# Nanobody mutations against an AraC effector-binding domain-containing protein

The target, an AraC effector-binding domain-containing protein from an unclassified Microbacterium: MLDARIVERTAFRLIGYAACVPVVSEFRNPHVEAHITALSAENVERLRALGCSEPSGLLQVSTEVDADYAVNSRFTFMVGVALDAAPPAPERLDVIEVPAGKWAVFRTGAPFASAWMDIVSEWFPSHPWRLRPGPSIVTERRPGEQRAATAEVWIPVERA

The starting nanobody, numbered sequentially along the chain: QVQLVESGGGLVQAGGSLRLSCAASGRTSRIKVMAWFRQAPGKEREFVAAVLNDGLPLYADSVKGRFTISRDNAKNTVFLQMNSLKPEDTAVYYCAALHVNLVTRNEGNYDYWGQGTQVTVSS

Computed backbone of the complex, before any changes:
């Protein structure tokens, strides 16, 4: 059973490299994978060094889908880092402005698509939280000292 | 659907000013970011400026200090005030819009585009 900690954040920024990609029915999205693969290691390391807020480290960010699209649904996918909402973002990086609000934070070893299905089918129906507009954030996988590598999944929530 | 219509282009002498407007219509409640791009003859389309509803504006280096982006959320209209115009600013200027709070220089990330308005700066 998935369990979450509830985290409240002030407004913050996600900065990085964003691409608009189609939604696919598979657990793995080849368009997302292509975007990740196209980033140079040098640019990724520069980006990692800029992060200074929570969630920490290199992040995979998915925005909500625009329901007004006529054909296939699309969303923005970003490889990024978190900054507080203070000074201007560095040039040549994309910026997502994230308003203040609450987050359900899950730790999982599963791929995001699998974790998301469990969150929607099991966690939301049994807890007093609902999805609010905002991006979903997956942290970099980190090996545990005694456990397999896991990541945090940050889901924007509000009291139901 | 969202439609974007640019206006305010034209011919101006170097050192002059123009103000571009872009009016959005349709399902405008979903628009979070509005932006300007431009394309000079024989060149790739390039970023000029962007602004969120309440967010910080972002400018290309080539226009900082000369151009100002602003928006009227009640009218769903974005403006580009262009001062100290140079012949290098000659281009078709395009309005773009995006349904998420993403400020991006990458044209591929924008959902909606206008038809463009010609700006010509004579020397």
């Amino acid at each position: 059973m998935l369990d979450a900690r509830i985290v409240e954040r002030t407004a913050f920024r996600l900065i990085g490299y964003a691409a608009c990609v189609p939604v696919v029915s598979e657990f793995r999205n080849p368009h997302v994978e292509a975007h990740i693969t196209a980033l140079s290691a040098e640019n990724v390391e520069r980006l990692r060094a800029l992060g200074c807020s929570e969630p920490s480290g290199l992040l995979q960010v998915s925005t909500e889908v625009d329901a007004d699209y006529a054909v296939n649904s699309r969303f923005t996918f970003m490889v990024g880092v978190a900054l507080d909402a203070a000074p201007p973002a560095p040039e040549r990086l994309d910026v997502i402005e994230v308003p203040a609000g609450k987050w359900a934070v899950f730790r999982t070893g599963a791929p995001f698509a699998s974790a998301w299905m469990d969150i929607v089918s099991e966690w939301f129906p049994s807890h007093p939280w609902r999805l609010r507009p905002g991006p979903s954030i997956v942290t970099e996988r980190r090996p545990g000292e005694q456990r397999a590598a896991t990541a945090e999944v940050w889901i924007p929530v509000e009291r139901a | 659907q969202v439609q974007l219509v640019e206006s305010g282009g034209g011919l101006v002498q170097a050192g002059g000013s123009l103000r571009l407007s872009c009016a959005a219509s349709g399902r405008t409640s979903r628009i979070k970011v509005m932006a300007w791009f431009r394309q000079a003859p024989g060149k790739e389309r390039e970023f000029v400026a962007a602004v969120l509803n309440d967010g910080l504006p972002l400018y290309a280096d080539s226009v900082k200090g000369r151009f100002t982006i602003s928006r009227d959320n009640a009218k769903n209209t974005v403006f580009l005030q262009m001062n100290s115009l140079k012949p290098e600013d000659t281009a078709v200027y395009y309005c773009a819009a995006l349904h998420v709070n993403l400020v991006t220089r990458n044209e591929g990330n924008y959902d909606y585009w206008g038809q463009g308005t010609q700006v010509t700066v004579s020397s």

All structures and binding outcomes described here are computed predictions, not experimental measurements.

## Leu56→Thr + Leu102→Phe + Asn109→Ser

In the binder's CDR3, Leu102 rests against target Ala18, Thr76 and Ile96, and Asn109 hydrogen-bonds to the target backbone at Ala18 and Cys20. CDR2 Leu56 grazes target Arg13. Carrying these mutations, the binder is predicted to bind far worse than the starting design, which remains the working design. No reliable pose emerges, but phenylalanine may be too bulky, or serine too short.

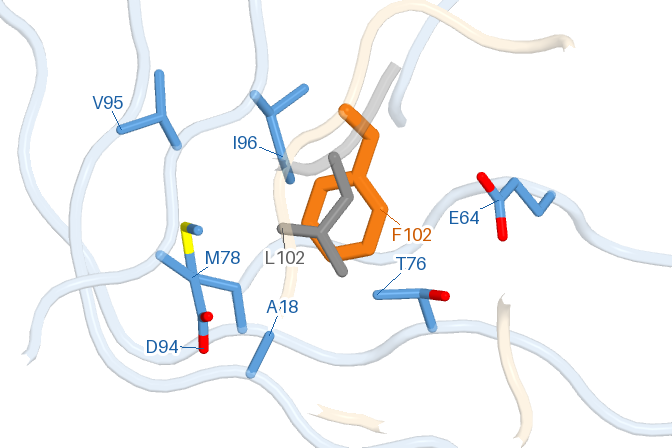
Leu102→Phe near target Ala18, Thr76 and Ile96, with the old side chain gray, the new one orange and target residues blue. Only one of the repeated predictions is pictured each time, with dashes for its possible hydrogen bonds; the discussion ignores those that don't recur across predictions.

## His99→Asn + Leu102→Ile

CDR3 His99 lies against target Asp66 and hydrogen-bonds to the backbone there and at Glu64, while binder Leu102 occupies its largely nonpolar patch. Following both mutations, the modelled complex is much less stable, and its geometry is uncertain. Isoleucine branches closer to the backbone than leucine and may fit poorly, although its effect is not isolated.

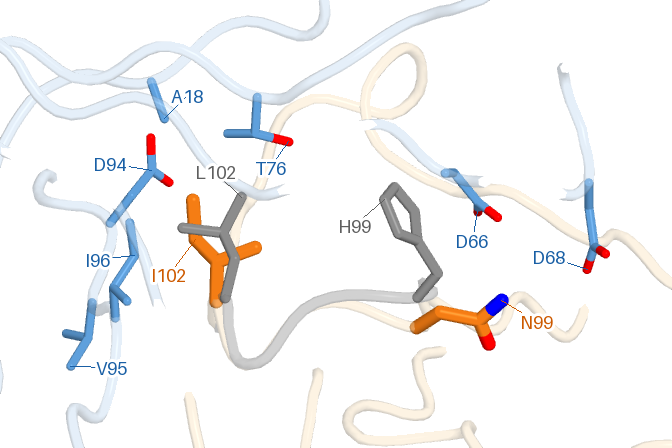
His99→Asn + Leu102→Ile with target Ala18, Asp66 and Ile96.

## Leu52→Tyr + Leu102→Val + Tyr112→Arg

CDR2 Leu52 contacts target Glu97, CDR3 Tyr112 hydrogen-bonds to target Asp66, and binder Leu102 meets the patch around target Ile96. If all three are replaced, the predicted verdict is severe impairment. The binder cannot be placed reliably; one possibility is that the smaller valine leaves the patch underfilled.

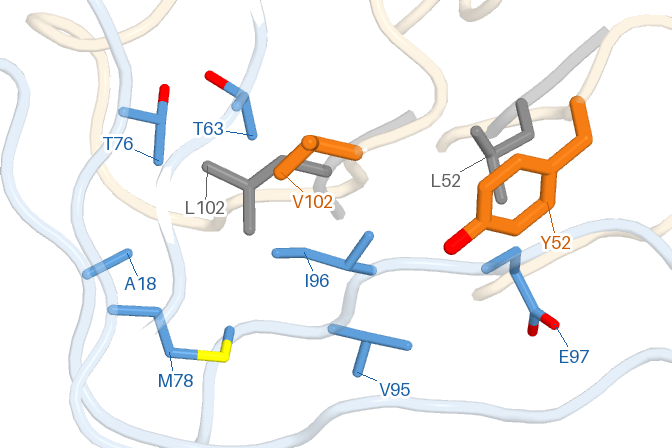
Leu52→Tyr + Leu102→Val with target Ala18, Ile96 and Glu97.

## Tyr110→Ser + Asp111→Ser + Tyr112→Gly

Late in CDR3, Tyr110 has no lasting target contact, Asp111 sits near the similarly charged target Asp66, and Tyr112 bonds to that aspartate. With these smaller residues, the binder is expected to bind far worse. No dependable pose results. Losing two aromatic rings and adding glycine may loosen the loop, outweighing any relief of repulsion.

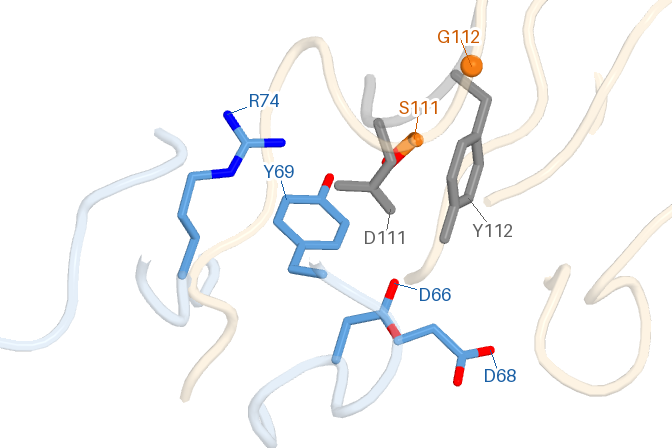
Asp111→Ser + Tyr112→Gly, laid onto the earlier pose beside target Asp66, Asp68 and Tyr69.

## Arg30→Glu + Gly108→Ala

CDR1 Arg30 leans on target Ala67 and Asp68, and CDR3 Gly108 brushes target Cys20. Following these mutations, the computed complex is less stable, with no well-defined arrangement. Glutamate plausibly repels the acidic target loop, though alanine could also restrict the CDR3 backbone.

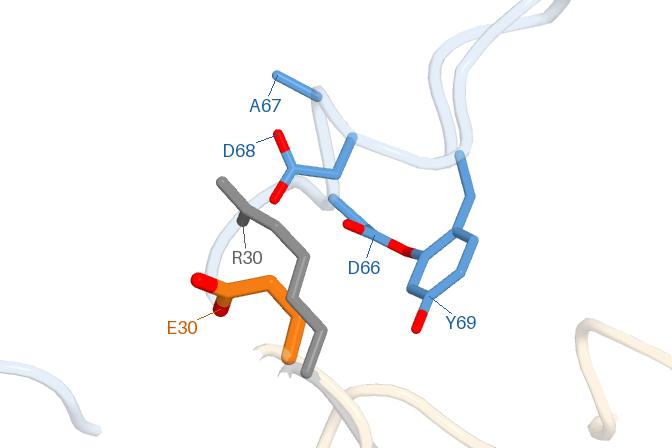
Arg30→Glu with target Asp66, Ala67 and Asp68.

## His99→Asp + Leu102→Ile

Binder His99 engages the target loop at Asp66, and binder Leu102 the target strands at Ala18 and Ile96. If aspartate and isoleucine are introduced, predicted binding is greatly impaired, and the new contacts are uncertain. Charge repulsion may contribute, but isoleucine is common to both unfavorable variants of this pair.

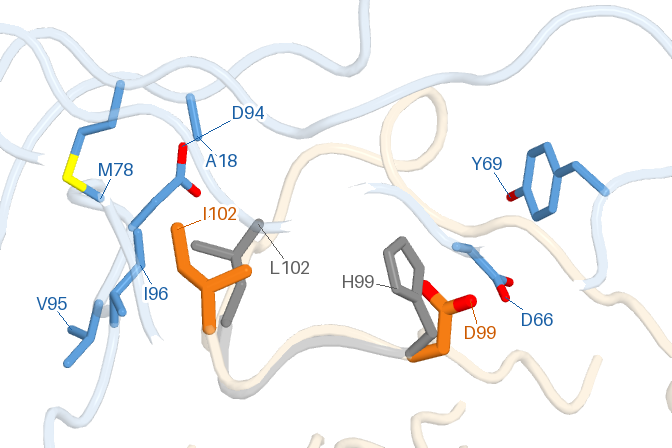
His99→Asp + Leu102→Ile, superimposed on the earlier pose with target Ala18, Asp66 and Ile96.

## Val100→Leu + Val103→Lys

CDR3 Val100 touches target Thr63, and binder Val103 shares a backbone hydrogen bond with target Val95. Carrying leucine and lysine, the binder is predicted to bind much worse and lacks a credible pose. Valine favors extended backbones, so replacing it may weaken pairing with the target strand; lysine also brings charge toward nonpolar residues.

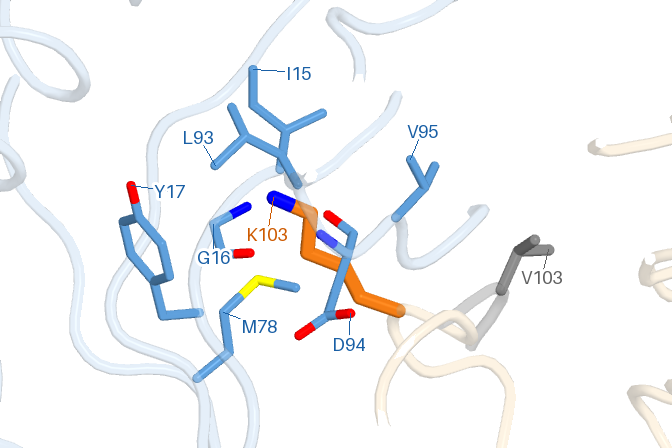
Val103→Lys, laid onto the earlier pose near target Ile15, Leu93 and Val95.

## Leu56→Tyr + Thr104→Ser + Arg105→Tyr

Binder Leu56 only just reaches target Arg13. In CDR3, Thr104 contacts and hydrogen-bonds to target Asp94, and Arg105 lies against target Arg92. Following these mutations, the modelled complex is more stable, and this variant becomes the working design.

Tyr56 now rests on target Arg13, and Ser104 keeps threonine's contacts. Tyr105 meets target Arg92 and Leu93 and makes a backbone hydrogen bond with Asp94, while binder His99 loses its bond to the target's Asp66 backbone. Broader aromatic packing may explain the gain, though no mutation is isolated.

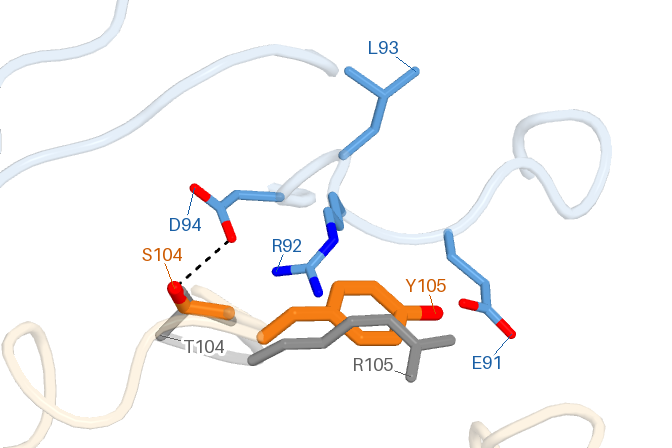
Thr104→Ser + Arg105→Tyr with target Arg92, Leu93 and Asp94.

## Asn101→Phe + Ser104→Ala

CDR3 Asn101 lies against target Glu97, bonded backbone to backbone, and binder Ser104 bonds to target Asp94. If both become nonpolar, the computed verdict is a large impairment. The pose is unresolved, but alanine lacks a hydroxyl to offer the aspartate, and phenylalanine may crowd the paired strands.

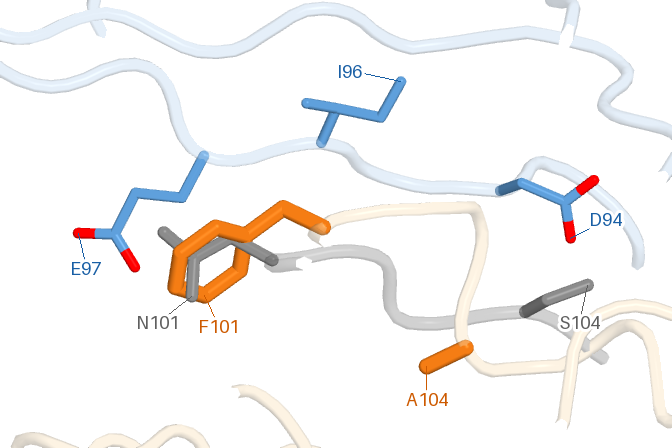
Asn101→Phe + Ser104→Ala, overlaid on the earlier pose with target Asp94, Ile96 and Glu97.

## Arg27→Lys + Tyr112→Leu

In the working design, CDR1 Arg27 forms a salt bridge with target Asp68, and binder Tyr112 touches and hydrogen-bonds to target Tyr69. Carrying both mutations, the binder is predicted to bind like the working design, which is retained. Lys27 merely skims target Tyr69 and Leu112 has no persistent contact, suggesting that the lost interactions are dispensable.

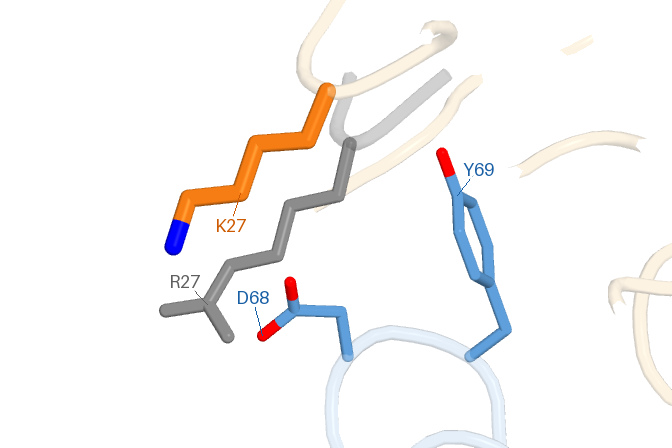
Arg27→Lys with target Asp68 and Tyr69.

## Val33→Gly + Asp54→Ser

CDR1 Val33 makes no sustained target contact, whereas CDR2 Asp54 holds a negative charge near target Glu97. Following these mutations, the predicted complex is more stable, and both are carried forward.

Ser54 hydrogen-bonds to target Glu97, plausibly turning repulsion into attraction; Gly33 still has no partner but could act indirectly. Binder Tyr56 gains contact with target Val95, and binder Asn101 exchanges packing against Glu97 for another hydrogen bond to its backbone.

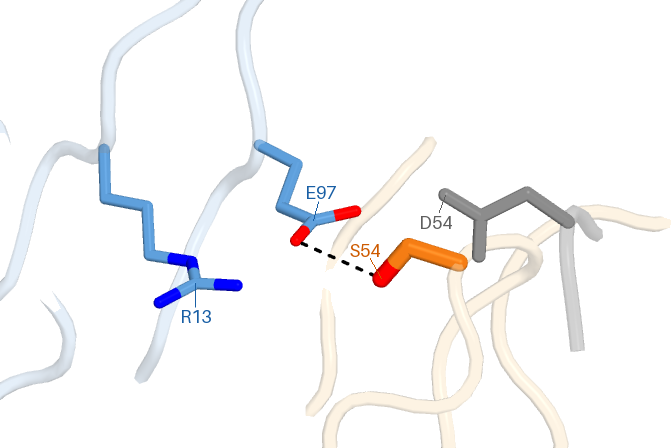
Asp54→Ser with target Arg13 and Glu97.

## Leu98→Thr + Asp111→Gln

Neither CDR3 residue consistently touches the target in the working design. If threonine and glutamine are introduced, predicted binding improves, and both are kept. Gln111 lightly brushes target Cys20 and Tyr69, binder Asn101 regains its packing against target Glu97, and binder Leu102 loses contact with target Thr76. These shifts do not clearly explain the gain, although removing negative charge near an acidic loop may help.

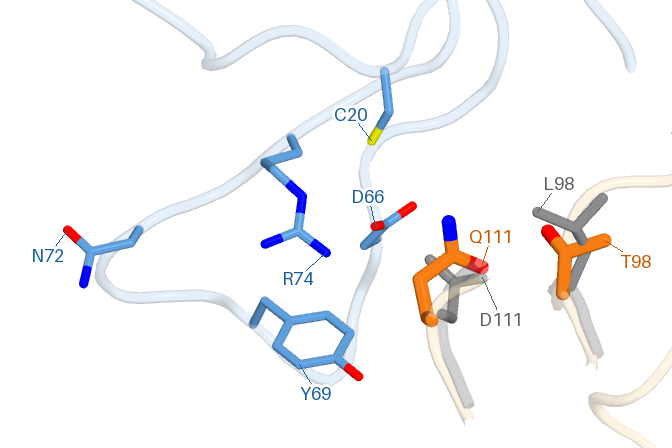
Leu98→Thr + Asp111→Gln with target Cys20, Asp66 and Tyr69.

## Asn53→Arg + His99→Asn

CDR2 Asn53 has no regular target partner, and binder His99 still touches target Asp66. Carrying this pair, the binder is expected to bind about as well as the working design, which stays unchanged. Neither new residue holds a target contact. This tolerance of Asn99 points toward Ile102 as the earlier liability, although the surrounding sequence now differs.

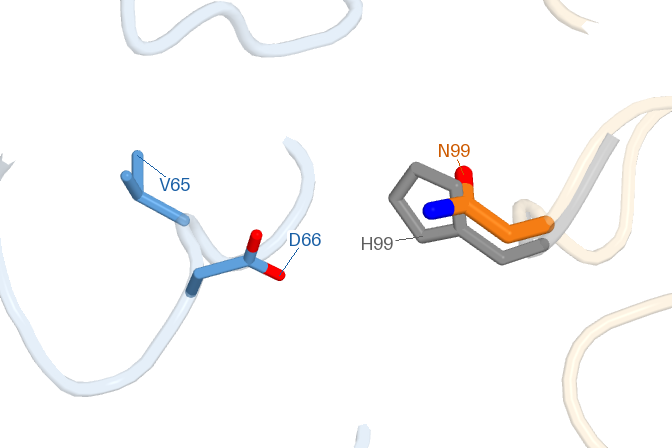
His99→Asn with target Val65 and Asp66.

## His99→Gln + Ser104→His

Binder His99 contacts target Asp66, and binder Ser104 bonds to target Asp94. Following their replacement, the modelled complex is far less stable and has no trustworthy pose. Since position 99 accepts asparagine, the likelier cause is a histidine ring too large for serine's place.

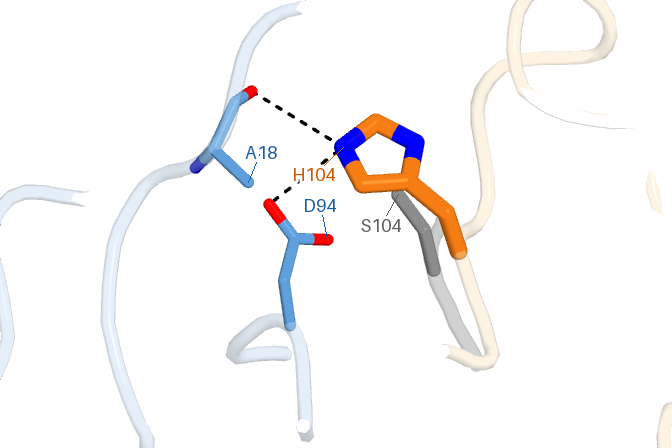
Ser104→His with target Ala18 and Asp94.

## Leu58→Ile + Tyr105→Arg

CDR2 Leu58 grazes target Leu93 and Val95, while binder Tyr105 engages target Arg92, Leu93 and Asp94. If both mutations are introduced, the predicted verdict is essentially no change, and neither is kept. Ile58 has no stable contact, Arg105 retains only target Arg92, and binder Asn101 loses its packing against target Glu97. The tolerated reversion suggests that the earlier gain owes more to Tyr56 or Ser104 than to Tyr105.

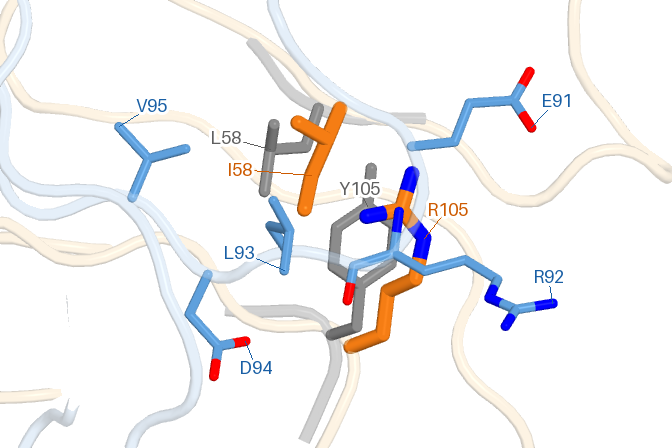
Leu58→Ile + Tyr105→Arg with target Arg92, Leu93, Asp94 and Val95.

## Ser104→His + Tyr105→Trp

Together, binder Ser104 and Tyr105 cover the target from Arg92 to Asp94. Carrying two larger side chains, the binder is predicted to bind far worse, and its placement is uncertain. Histidine at 104 again accompanies a large loss, consistent with crowding, although tryptophan may contribute.

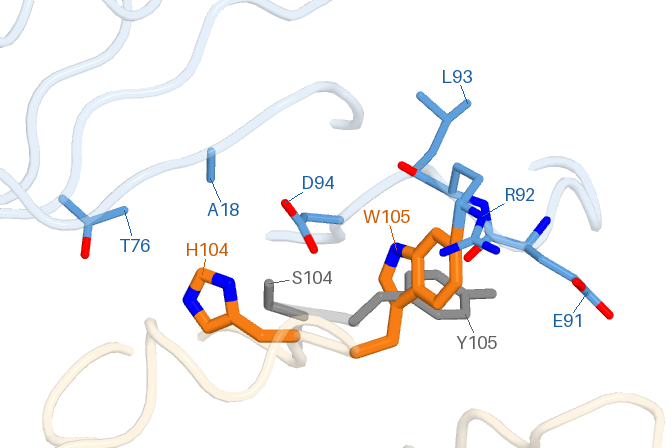
Ser104→His + Tyr105→Trp with target Arg92, Leu93 and Asp94.

## The final design and the target's preferences

The best design carries Val33→Gly + Asp54→Ser + Leu56→Tyr + Leu98→Thr + Thr104→Ser + Arg105→Tyr + Asp111→Gln. It is predicted to bind far better than the starting nanobody, with a confidently modelled interface.

Its sequence: QVQLVESGGGLVQAGGSLRLSCAASGRTSRIKGMAWFRQAPGKEREFVAAVLNSGYPLYADSVKGRFTISRDNAKNTVFLQMNSLKPEDTAVYYCAATHVNLVSYNEGNYQYWGQGTQVTVSS

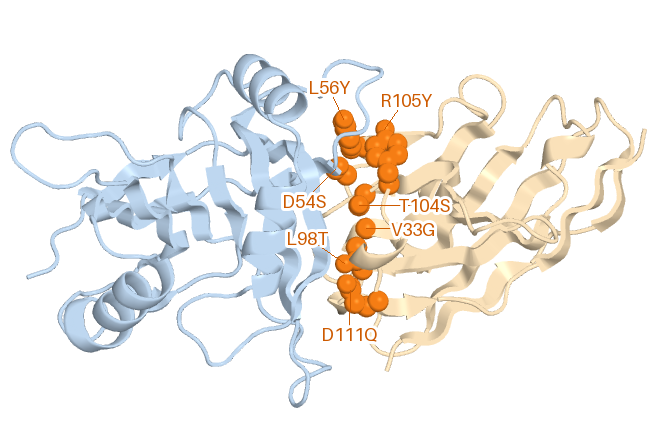
The final complex, with the target pale blue, the binder pale orange and side chains that differ from the start as orange spheres.

The predictions favor a CDR3 that pairs with a target strand, with binder Asn101 and Val103 bonded backbone to backbone to target Glu97 and Val95. Around this pairing they favor valine at 100 against target Thr63, leucine at 102 against Ile96, a small hydroxyl residue at 104 for Asp94, and asparagine at 109 for the backbone of Ala18 and Cys20. Beyond CDR3, the preferred design offers Arg30 to target Asp68, Leu52 and the neutral Ser54 to Glu97, and the aromatic Tyr56 to Arg13, Ala86, Pro87 and Val95. Binder positions 27, 53, 58, 99, 105 and 112 tolerate at least one alternative.

Because every variant combines mutations, individual preferences remain inferences. The predictions nevertheless argue against replacing Leu102, placing bulk at 104, disturbing the paired strand, stripping both aromatics from positions 110 and 112, and setting negative charge beside the target's acidic residues.